A minibinder against a GS catalytic domain-containing protein

The binder covered a mostly hydrophobic helical face of a GS catalytic domain-containing protein, together with the exposed edge of a neighbouring beta strand. It had 78 residues, with three helices and two strands contributing to the interface.

Target sequence: MMESVVASILELTNQSLYMLTAVNDFDRFVPHFMAPVNISWGGNNRTTLLRIPNSPKANKRIEFRLPSSNAAPELVIIFLLTATLEGLKIKKAYKKIYGSAYDKQYGLTPLLANLIEAKKCFRFIEIIANYTS

Starting binder: PPYDPAERVNKLIKKQLGKSKVQPEPKKDKKGEPKFKILFKGDDDDDDDDDLEKKLKILLKDVLKDLQKNDKLYKKLQ

In silico complex, binder last:
Amino acid sequence: MMESVVASILELTNQSLYMLTAVNDFDRFVPHFMAPVNISWGGNNRTTLLRIPNSPKANKRIEFRLPSSNAAPELVIIFLLTATLEGLKIKKAYKKIYGSAYDKQYGLTPLLANLIEAKKCFRFIEIIANYTS
Amino acid sequence: PPYDPAERVNKLIKKQLGKSKVQPEPKKDKKGEPKFKILFKGDDDDDDDDDLEKKLKILLKDVLKDLQKNDKLYKKLQ
Repeated sequence: MMESVVASILELTNQSLYMLTAVNDFDRFVPHFMAPVNISWGGNNRTTLLRIPNSPKANKRIEFRLPSSNAAPELVIIFLLTATLEGLKIKKAYKKIYGSAYDKQYGLTPLLANLIEAKKCFRFIEIIANYTS
Repeated sequence: PPYDPAERVNKLIKKQLGKSKVQPEPKKDKKGEPKFKILFKGDDDDDDDDDLEKKLKILLKDVLKDLQKNDKLYKKLQ
């Protein structure tokens, strides 16, 4: 279940980025400042979009590292709930990133670069419609 | 008085998912910046997936209803 939820979040992030970000958040998507810049997950890795610490079963979690303090928590939670629901429907896993996700050798899909692209690629409404009827 | 949207959403999550194995949680880090996480509590059997799906759908609708109180944010989903 966790692997599929991770995959769902990774697949949906770019098409939902418009709702997950505040106006100035794209300035934060730069390498080497512990901000995510691509579609990736890792363990205790502060360069990836998703961080899954190597924790005991009682504290097992997915940390979603995209939103800033300026993000709307309602919108972020709506995204995470929807992605979790989608993850329940699939069996898929993405490769774990063990090194720096800033390293271009991994060929990772970048996060969309600006608000204009985020709005153009925004398709989340089509996905959430499956759950609001 | 100032409202804390993260705390309001957290109350909705606890109401609906308080015993469920998957819990989105809006939480601030050590420097006061919000961090969002999904908690996975323990091992569960197969019948809980259907119950979890129902609870997640109800919670999603509850958070969407709460979002309607902010017209600007709600319009992003229109």

At the start, the binder's second strand paired with the target strand running from Lys60 to Phe64, while its second helix lay against target Ile78, Leu81, Leu85, Ile128 and Tyr131. Every structure and effect described here came from computational prediction, and no binding was measured. Each trial made mutations in the incumbent, the best binder up to that point, and was compared with it.

Trial 1 was Phe36Tyr + Leu77Met. Phe36, on the second strand, hydrogen-bonded through its backbone to target Phe64 and rested against target Pro67, Pro73, Val76 and Ile77. Leu77, on the third helix, touched target Met19, Leu75 and Phe124. The pair came out ahead in the prediction and became the incumbent. Tyr36 kept the same partners, Met77 exchanged target Met19 for Ile78, and binder Lys76 gained a hydrogen bond to the backbone of target Thr21. Tyrosine probably fitted because it preserved the aromatic ring, but neither mutation could be credited alone.

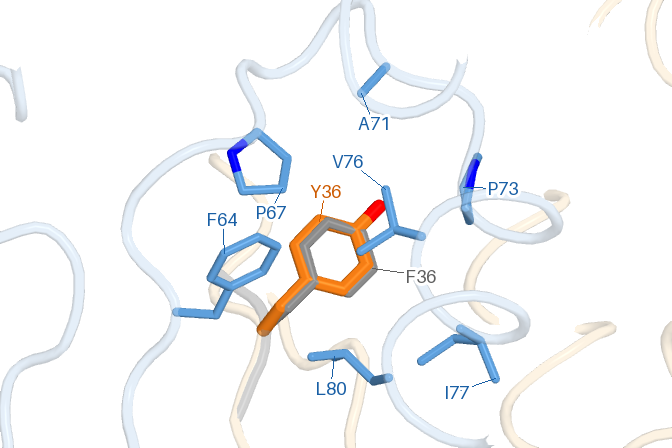
Binder Phe36Tyr beside target Phe64, Pro67, Pro73, Val76 and Ile77, with the old side chain gray, the new one orange and target residues blue. Each close-up shows one of several predicted models, with close polar atoms joined by dashes; only those that persist from model to model count as bonds in the text.

Trial 2 tested Lys54Arg + Met77Leu. Lys54, on the second helix, had no stable target contact, and Met77 lay against target Leu75, Ile78 and Phe124. This was predicted to improve binding and was carried forward. Arg54 also stayed clear of the target, while the restored Leu77 regained target Met19 and gave up Ile78. Branched leucine may have suited that hydrophobic patch better, or arginine may have helped the helix; the contacts did not decide between these.

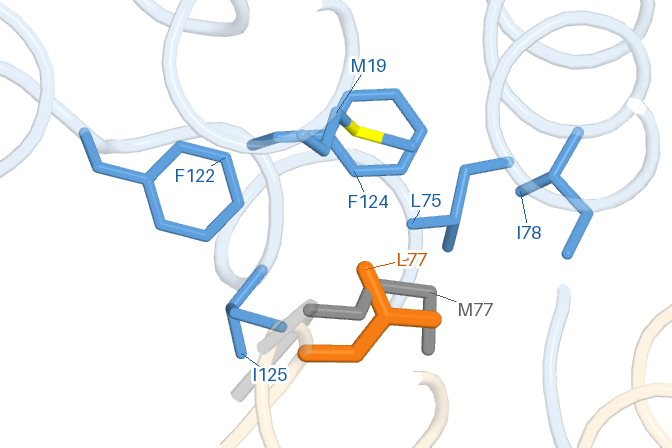
Binder Met77Leu among target Met19, Leu75, Ile78 and Phe124.

Trial 3 made two changes in the second strand, Pro34Thr + Ile38Val. Pro34 touched target Ser68 and Ser69, while Ile38 made a backbone hydrogen bond to target Ile62 and met target Leu80. The variant came out ahead in the prediction and took over as incumbent. Thr34 had no lasting contact, and Val38 kept both interactions while also nestling against target Ile62. Threonine and valine both favor strands, which may have outweighed the loss of binder Asp44's salt bridge to target Lys60 and binder Glu53's contact with target Leu88.

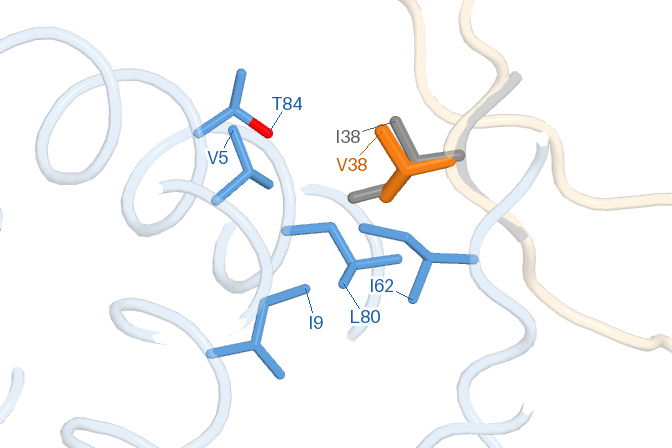
Binder Ile38Val near target Val5, Ile9, Ile62, Leu80 and Thr84.

Trial 4 was Lys37Phe + Val63Ile. Lys37, on the second strand, lay across target Arg61 and Glu63, its positive charge close to the arginine's. Val63, on the second helix, touched target Glu74 and Ile78. The prediction came out about level, so the incumbent stayed. Phe37 covered target Arg61, Ile62 and Glu63, and Ile63 met target Ile77 and Ile78. Binder Glu25 formed a salt bridge with target Arg61, but binder Lys27 now sat near that arginine, perhaps replacing one repulsion with another.

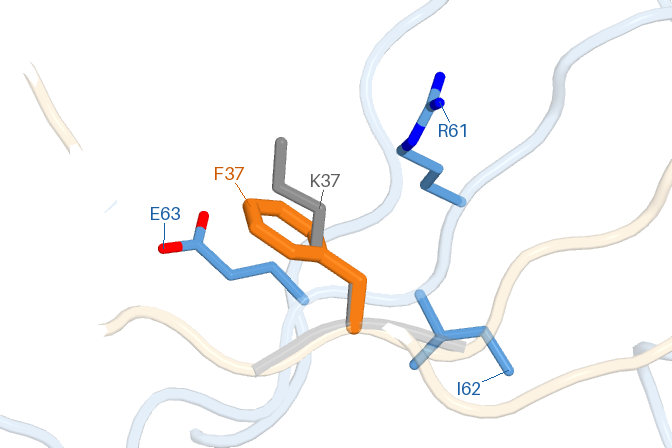
Binder Lys37Phe over target Arg61, Ile62 and Glu63.

In trial 5, the mutations were Ala6Val + Val22Ile. Ala6, on the first helix, touched target Pro73, and Val22, on the first strand, grazed target Met1 and Thr84. Predicted binding was essentially unchanged, and neither was kept. Val6 still met target Pro73 and Ile22 only brushed target Thr84 and Leu88, while binder Ile13 and Tyr36 lost target Ile77. The added bulk apparently found little to fill.

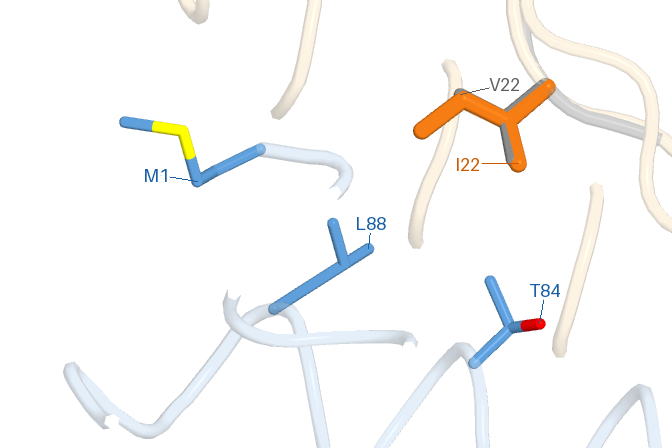
Binder Val22Ile near target Met1, Thr84 and Leu88.

Trial 6 combined Val22Ile + Lys37Phe, replacing the valine that skimmed target Met1 and Thr84 and the lysine over target Arg61 and Glu63. It tied with the incumbent in the prediction and was set aside. Ile22 settled against target Met1, Phe37 added target Ile62, and binder Glu25 and Lys27 again approached target Arg61. These peripheral contacts seemed to count for little.

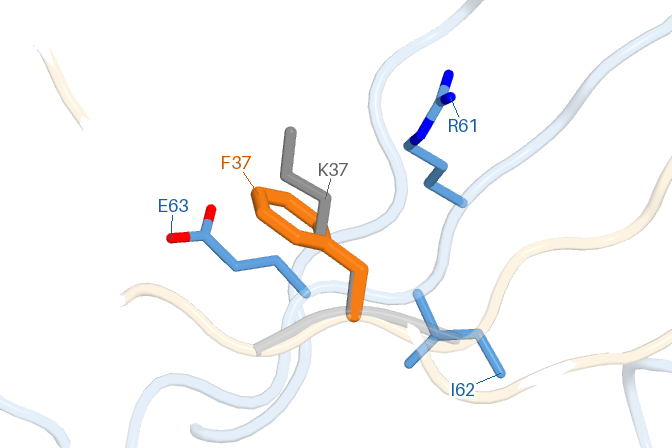
Binder Lys37Phe with target Arg61, Ile62 and Glu63.

Trial 7 paired Ala6Val + Lys37Phe, where the alanine had touched target Pro73 and the lysine target Arg61 and Glu63. No real change in binding was predicted, and the incumbent remained. Val6 kept its partner, Phe37 added target Ile62, and the Glu25 salt bridge appeared without Lys27 near target Arg61. Binder Ile13 lost target Ile77, however, which may have offset any benefit.

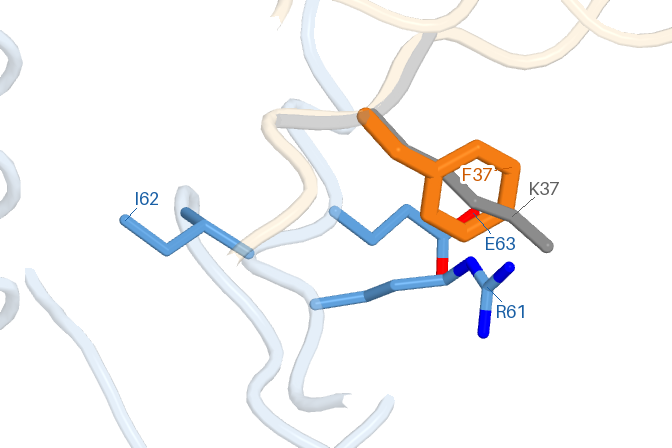
Binder Lys37Phe alongside target Arg61, Ile62 and Glu63.

Trial 8 was Lys37Phe + Asp45Glu. Lys37 rested on target Arg61 and Glu63, whereas Asp45 sat in a loop with no regular target partner. The prediction was again about even, and the pair was dropped. Glu45 remained unengaged and Phe37 added target Ile62, but binder Lys27 neared target Arg61 and binder Phe40 lost its packing against target Lys60. Lengthening a free loop residue presumably offered nothing to the interface.

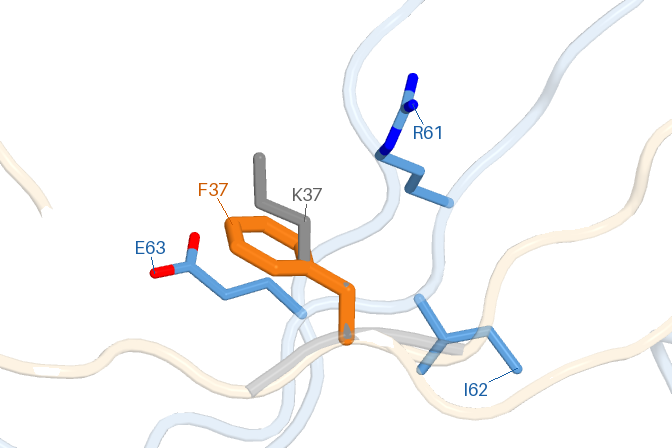
Binder Lys37Phe facing target Arg61, Ile62 and Glu63.

Trial 9 introduced Ile13Val + Leu60Tyr. Ile13, on the first helix, leaned on target Ile77, and Leu60, on the second, sat among target Ile78, Leu81, Ile128 and Tyr131. This variant came out behind in the prediction and was discarded. Tyr60 kept those neighbours and hydrogen-bonded to target Thr82, but Val13 hardly reached target Ile77. Binder Pro24 and Tyr36 also lost that residue, and binder Leu64 lost target Ile128. Looser packing, whether from the shorter valine or the bulky ring, probably cost more than the hydrogen bond returned.

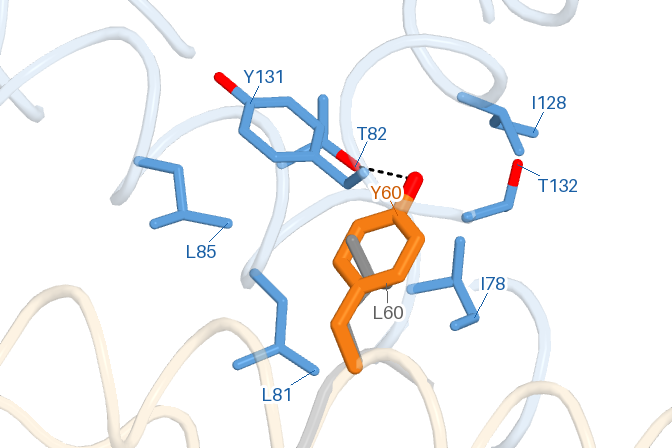
Binder Leu60Tyr among target Ile78, Leu81, Thr82, Ile128 and Tyr131.

Trial 10 tried Lys37Phe + Leu56Ile. Lys37 touched target Arg61 and Glu63, and Leu56, on the second helix, touched target Leu85. The pair came out neither ahead nor behind in the prediction, leaving the incumbent in place. Phe37 kept the lysine's partners, and Ile56 met target Leu81 as well as Leu85. Either aliphatic side chain apparently suited these leucines.

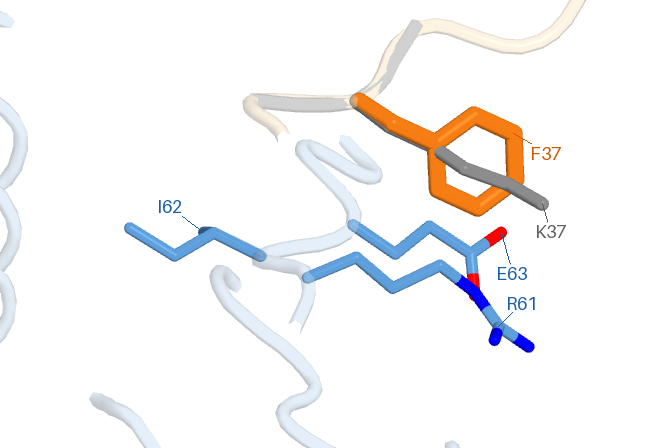
Binder Lys37Phe next to target Arg61, Ile62 and Glu63.

Trial 11 was Val38Thr + Leu59Ile. Val38 sat against target Ile62 and Leu80, with a backbone hydrogen bond to the former, and Leu59, on the second helix, touched target Leu81. The pair was predicted to impair binding severely and was rejected. Thr38 kept the hydrogen bond but lost both packing contacts, while Ile59 still met target Leu81. Binder Pro24 also lost target Ile77, and binder Lys61 lost target Thr132. A hydroxyl in a hydrophobic site was a likely cause, though isoleucine's weaker helix preference could have contributed.

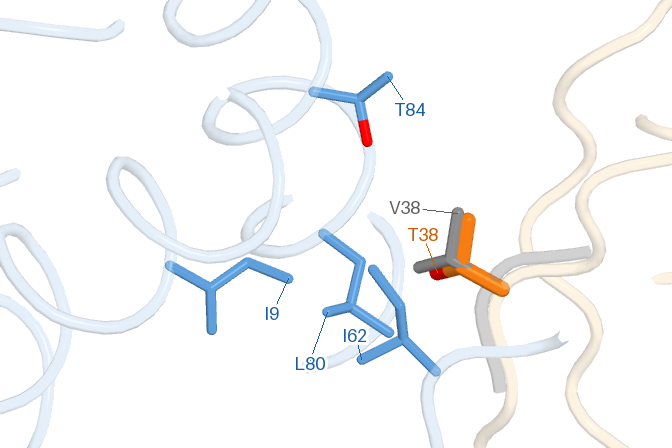
Binder Val38Thr near target Ile9, Ile62, Leu80 and Thr84.

Trial 12 brought in Ile13Thr + Phe40Pro. Ile13 touched target Ile77. Phe40, on the second strand, lay among target Met1, Met2, Val5, Lys60 and Ile62 and made a backbone hydrogen bond to that lysine. The design came out far behind in the prediction and was not kept. Thr13 lost steady contact, and Pro40 only skimmed target Lys60 and Arg61, with the hydrogen bond gone. Proline has neither a backbone NH nor phenylalanine's reach, so it probably damaged both strand pairing and packing, on top of the loss at binder position 13.

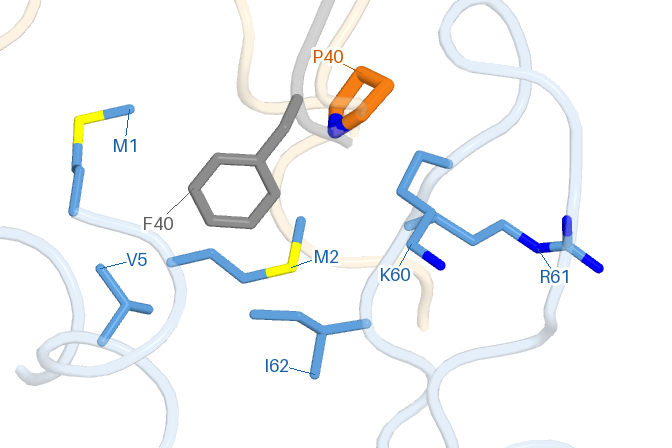
Binder Phe40Pro near target Met1, Met2, Val5, Lys60, Arg61 and Ile62.

Trial 13 tested Arg8Glu + Leu67Phe. Arg8, on the first helix, formed a salt bridge with target Glu74, and Leu67, on the second, touched target Glu74, Leu75 and Ile78. Binding was predicted to be impaired, so the incumbent stayed. Glu8 made no stable contact, while Phe67 kept the leucine's partners. Binder Tyr3 gained a hydrogen bond to target Glu74, and binder Leu77 lost target Phe124. Reversing the charge beside a target acid plausibly hurt, as might crowding by the ring.

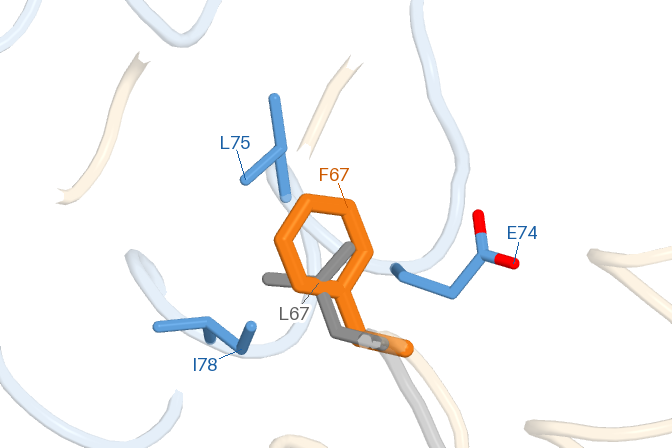
Binder Leu67Phe beside target Glu74, Leu75 and Ile78.

Trial 14 was Val38Met + Phe40Leu. Val38 met target Ile62 and Leu80, and Phe40 spanned target Met1, Met2, Val5, Lys60 and Ile62. Predicted binding held about steady, and the pair was not adopted. Both backbone hydrogen bonds survived. Met38 reached on to target Thr84, while Leu40's packing shrank to target Met2 and Ile62. The strand seemed to tolerate different hydrophobic shapes, possibly with one side chain compensating for the other.

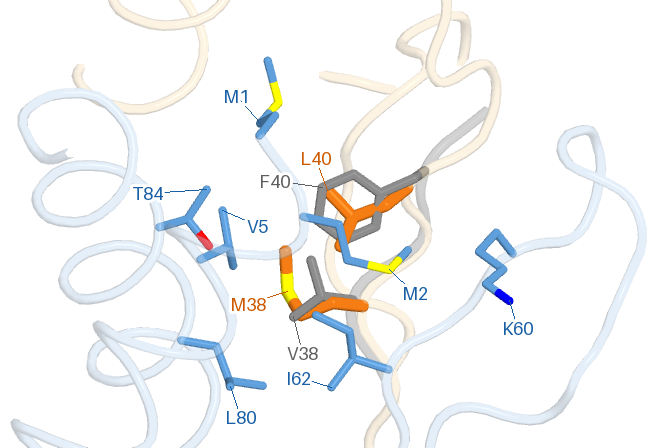
Binder Val38Met + Phe40Leu near target Met2, Lys60, Ile62, Leu80 and Thr84.

Trial 15 combined Pro5Arg + Leu56Pro. Pro5, early in the first helix, touched target Pro73, and Leu56 touched target Leu85. The prediction put this variant far behind, and it was discarded. Both contacts persisted, and Arg5 even formed a salt bridge with target Glu74, but binder Leu60 lost target Ile128. Proline within the second helix probably distorted it, although a cost from replacing Pro5 could not be excluded.

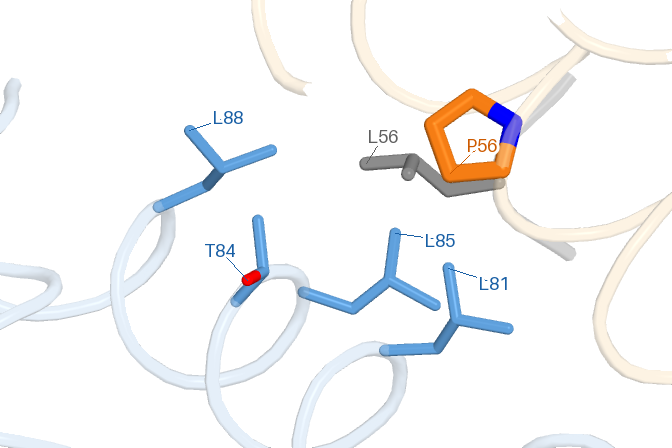
Binder Leu56Pro near target Leu81, Thr84, Leu85 and Leu88.

Trial 16 made Val38Glu + Leu60Phe. Val38 was backbone-bonded to target Ile62 and touched it and Leu80, while Leu60 met target Ile78, Leu81, Ile128 and Tyr131. A large impairment of binding was predicted, and the incumbent stood. Glu38 lost the hydrogen bond and the packing, only grazing target Ala58 and Lys60. Phe60 added target Thr132, but binder Ile13 and Pro24 lost target Ile77. A charge in the hydrophobic site likely disrupted the strand pairing, and the larger ring may have added strain.

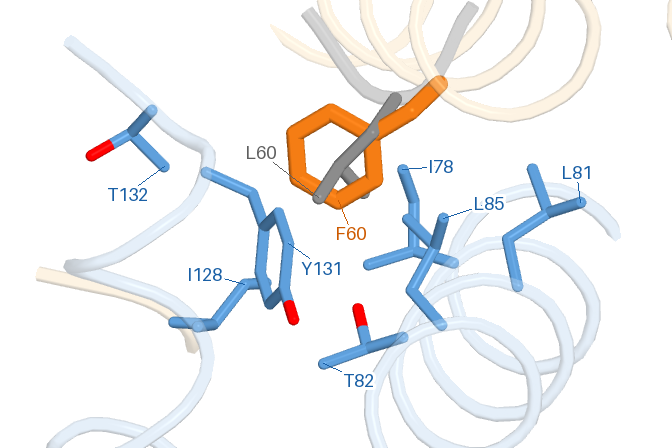
Binder Leu60Phe among target Ile78, Leu81, Ile128, Tyr131 and Thr132.

Trial 17 was Ile13Met + Lys57Met. Ile13 touched target Ile77, and Lys57, on the second helix, lay along target Leu85 and Tyr131. The pair came out well behind in the prediction, by a wide margin, and was rejected. Met57 kept the lysine's partners, but Met13 had no stable contact and binder Pro24 also lost target Ile77. Uncovering that residue may have mattered, though the contacts did not fully explain so large a drop.

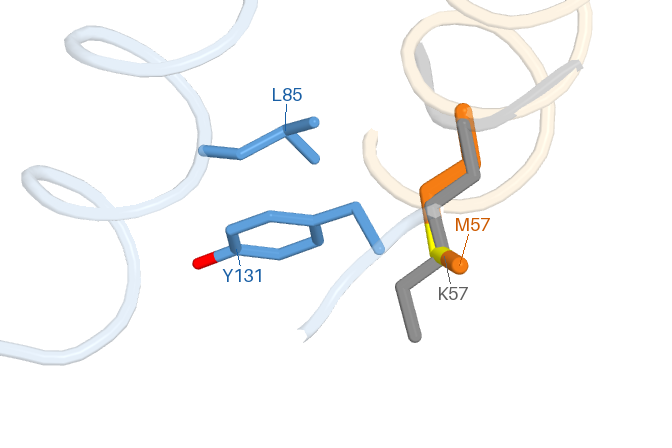
Binder Lys57Met beside target Leu85 and Tyr131.

Trial 18 tested Pro5Leu + Val22Ser. Pro5 rested on target Pro73, and Val22 lightly touched target Met1 and Thr84. These mutations were predicted to impair binding greatly and were not kept. Leu5 shifted to target Glu74, and Ser22 had no steady partner. Binder Pro24, Lys37 and Phe40 lost packing against target Ile77, Glu63 and Lys60, respectively. Such scattered losses suggested a disturbance of the binder's own fold.

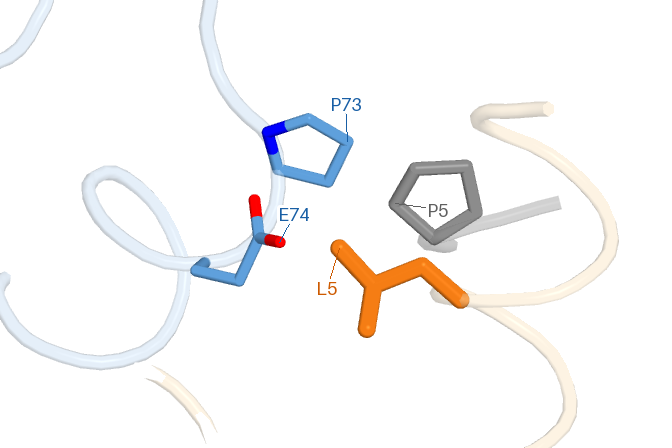
Binder Pro5Leu near target Pro73 and Glu74.

The best design overall was the one from trial 3, carrying Pro34Thr + Phe36Tyr + Ile38Val + Lys54Arg. It came out far ahead of the starting binder in the prediction, with a confidently modelled interface.

Final binder: PPYDPAERVNKLIKKQLGKSKVQPEPKKDKKGETKYKVLFKGDDDDDDDDDLERKLKILLKDVLKDLQKNDKLYKKLQ

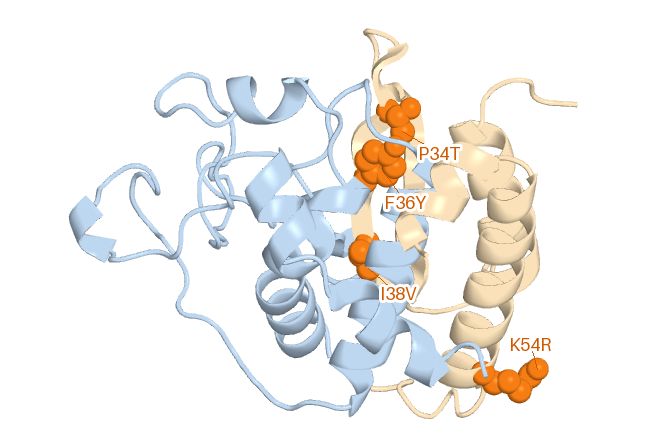
The whole final complex, with the target pale blue, the binder pale orange and side chains that differ from the start shown as orange spheres.

Since mutations came in pairs, the lessons for single positions remained inferences. The predictions favored a binder strand hydrogen-bonded to target Lys60, Ile62 and Phe64, with an aromatic ring at binder position 36, a nonpolar side chain at 38, and a sizeable hydrophobic one at 40. On the helices, they favored aliphatic residues at binder positions 56, 59, 60, 63, 64 and 67 over the face around target Ile78 and Leu81, with Leu77 against target Met19, Leu75 and Phe124. They also favored keeping binder Ile13 and Pro24 on target Ile77, and binder Arg8 beside target Glu74.

Extra bulk at binder positions 6, 22 and 37 brought no predicted gain. The changes to avoid, going by the variants that fell behind, were polar or charged residues at binder position 38, proline at 40 or 56, aromatic rings at 60 or 67, an acid at 8, serine at 22, methionine at 57, and replacement of Pro5 or Ile13. Throughout, the predictions favored intact strand pairing and snug hydrophobic packing over an added hydrogen bond or salt bridge.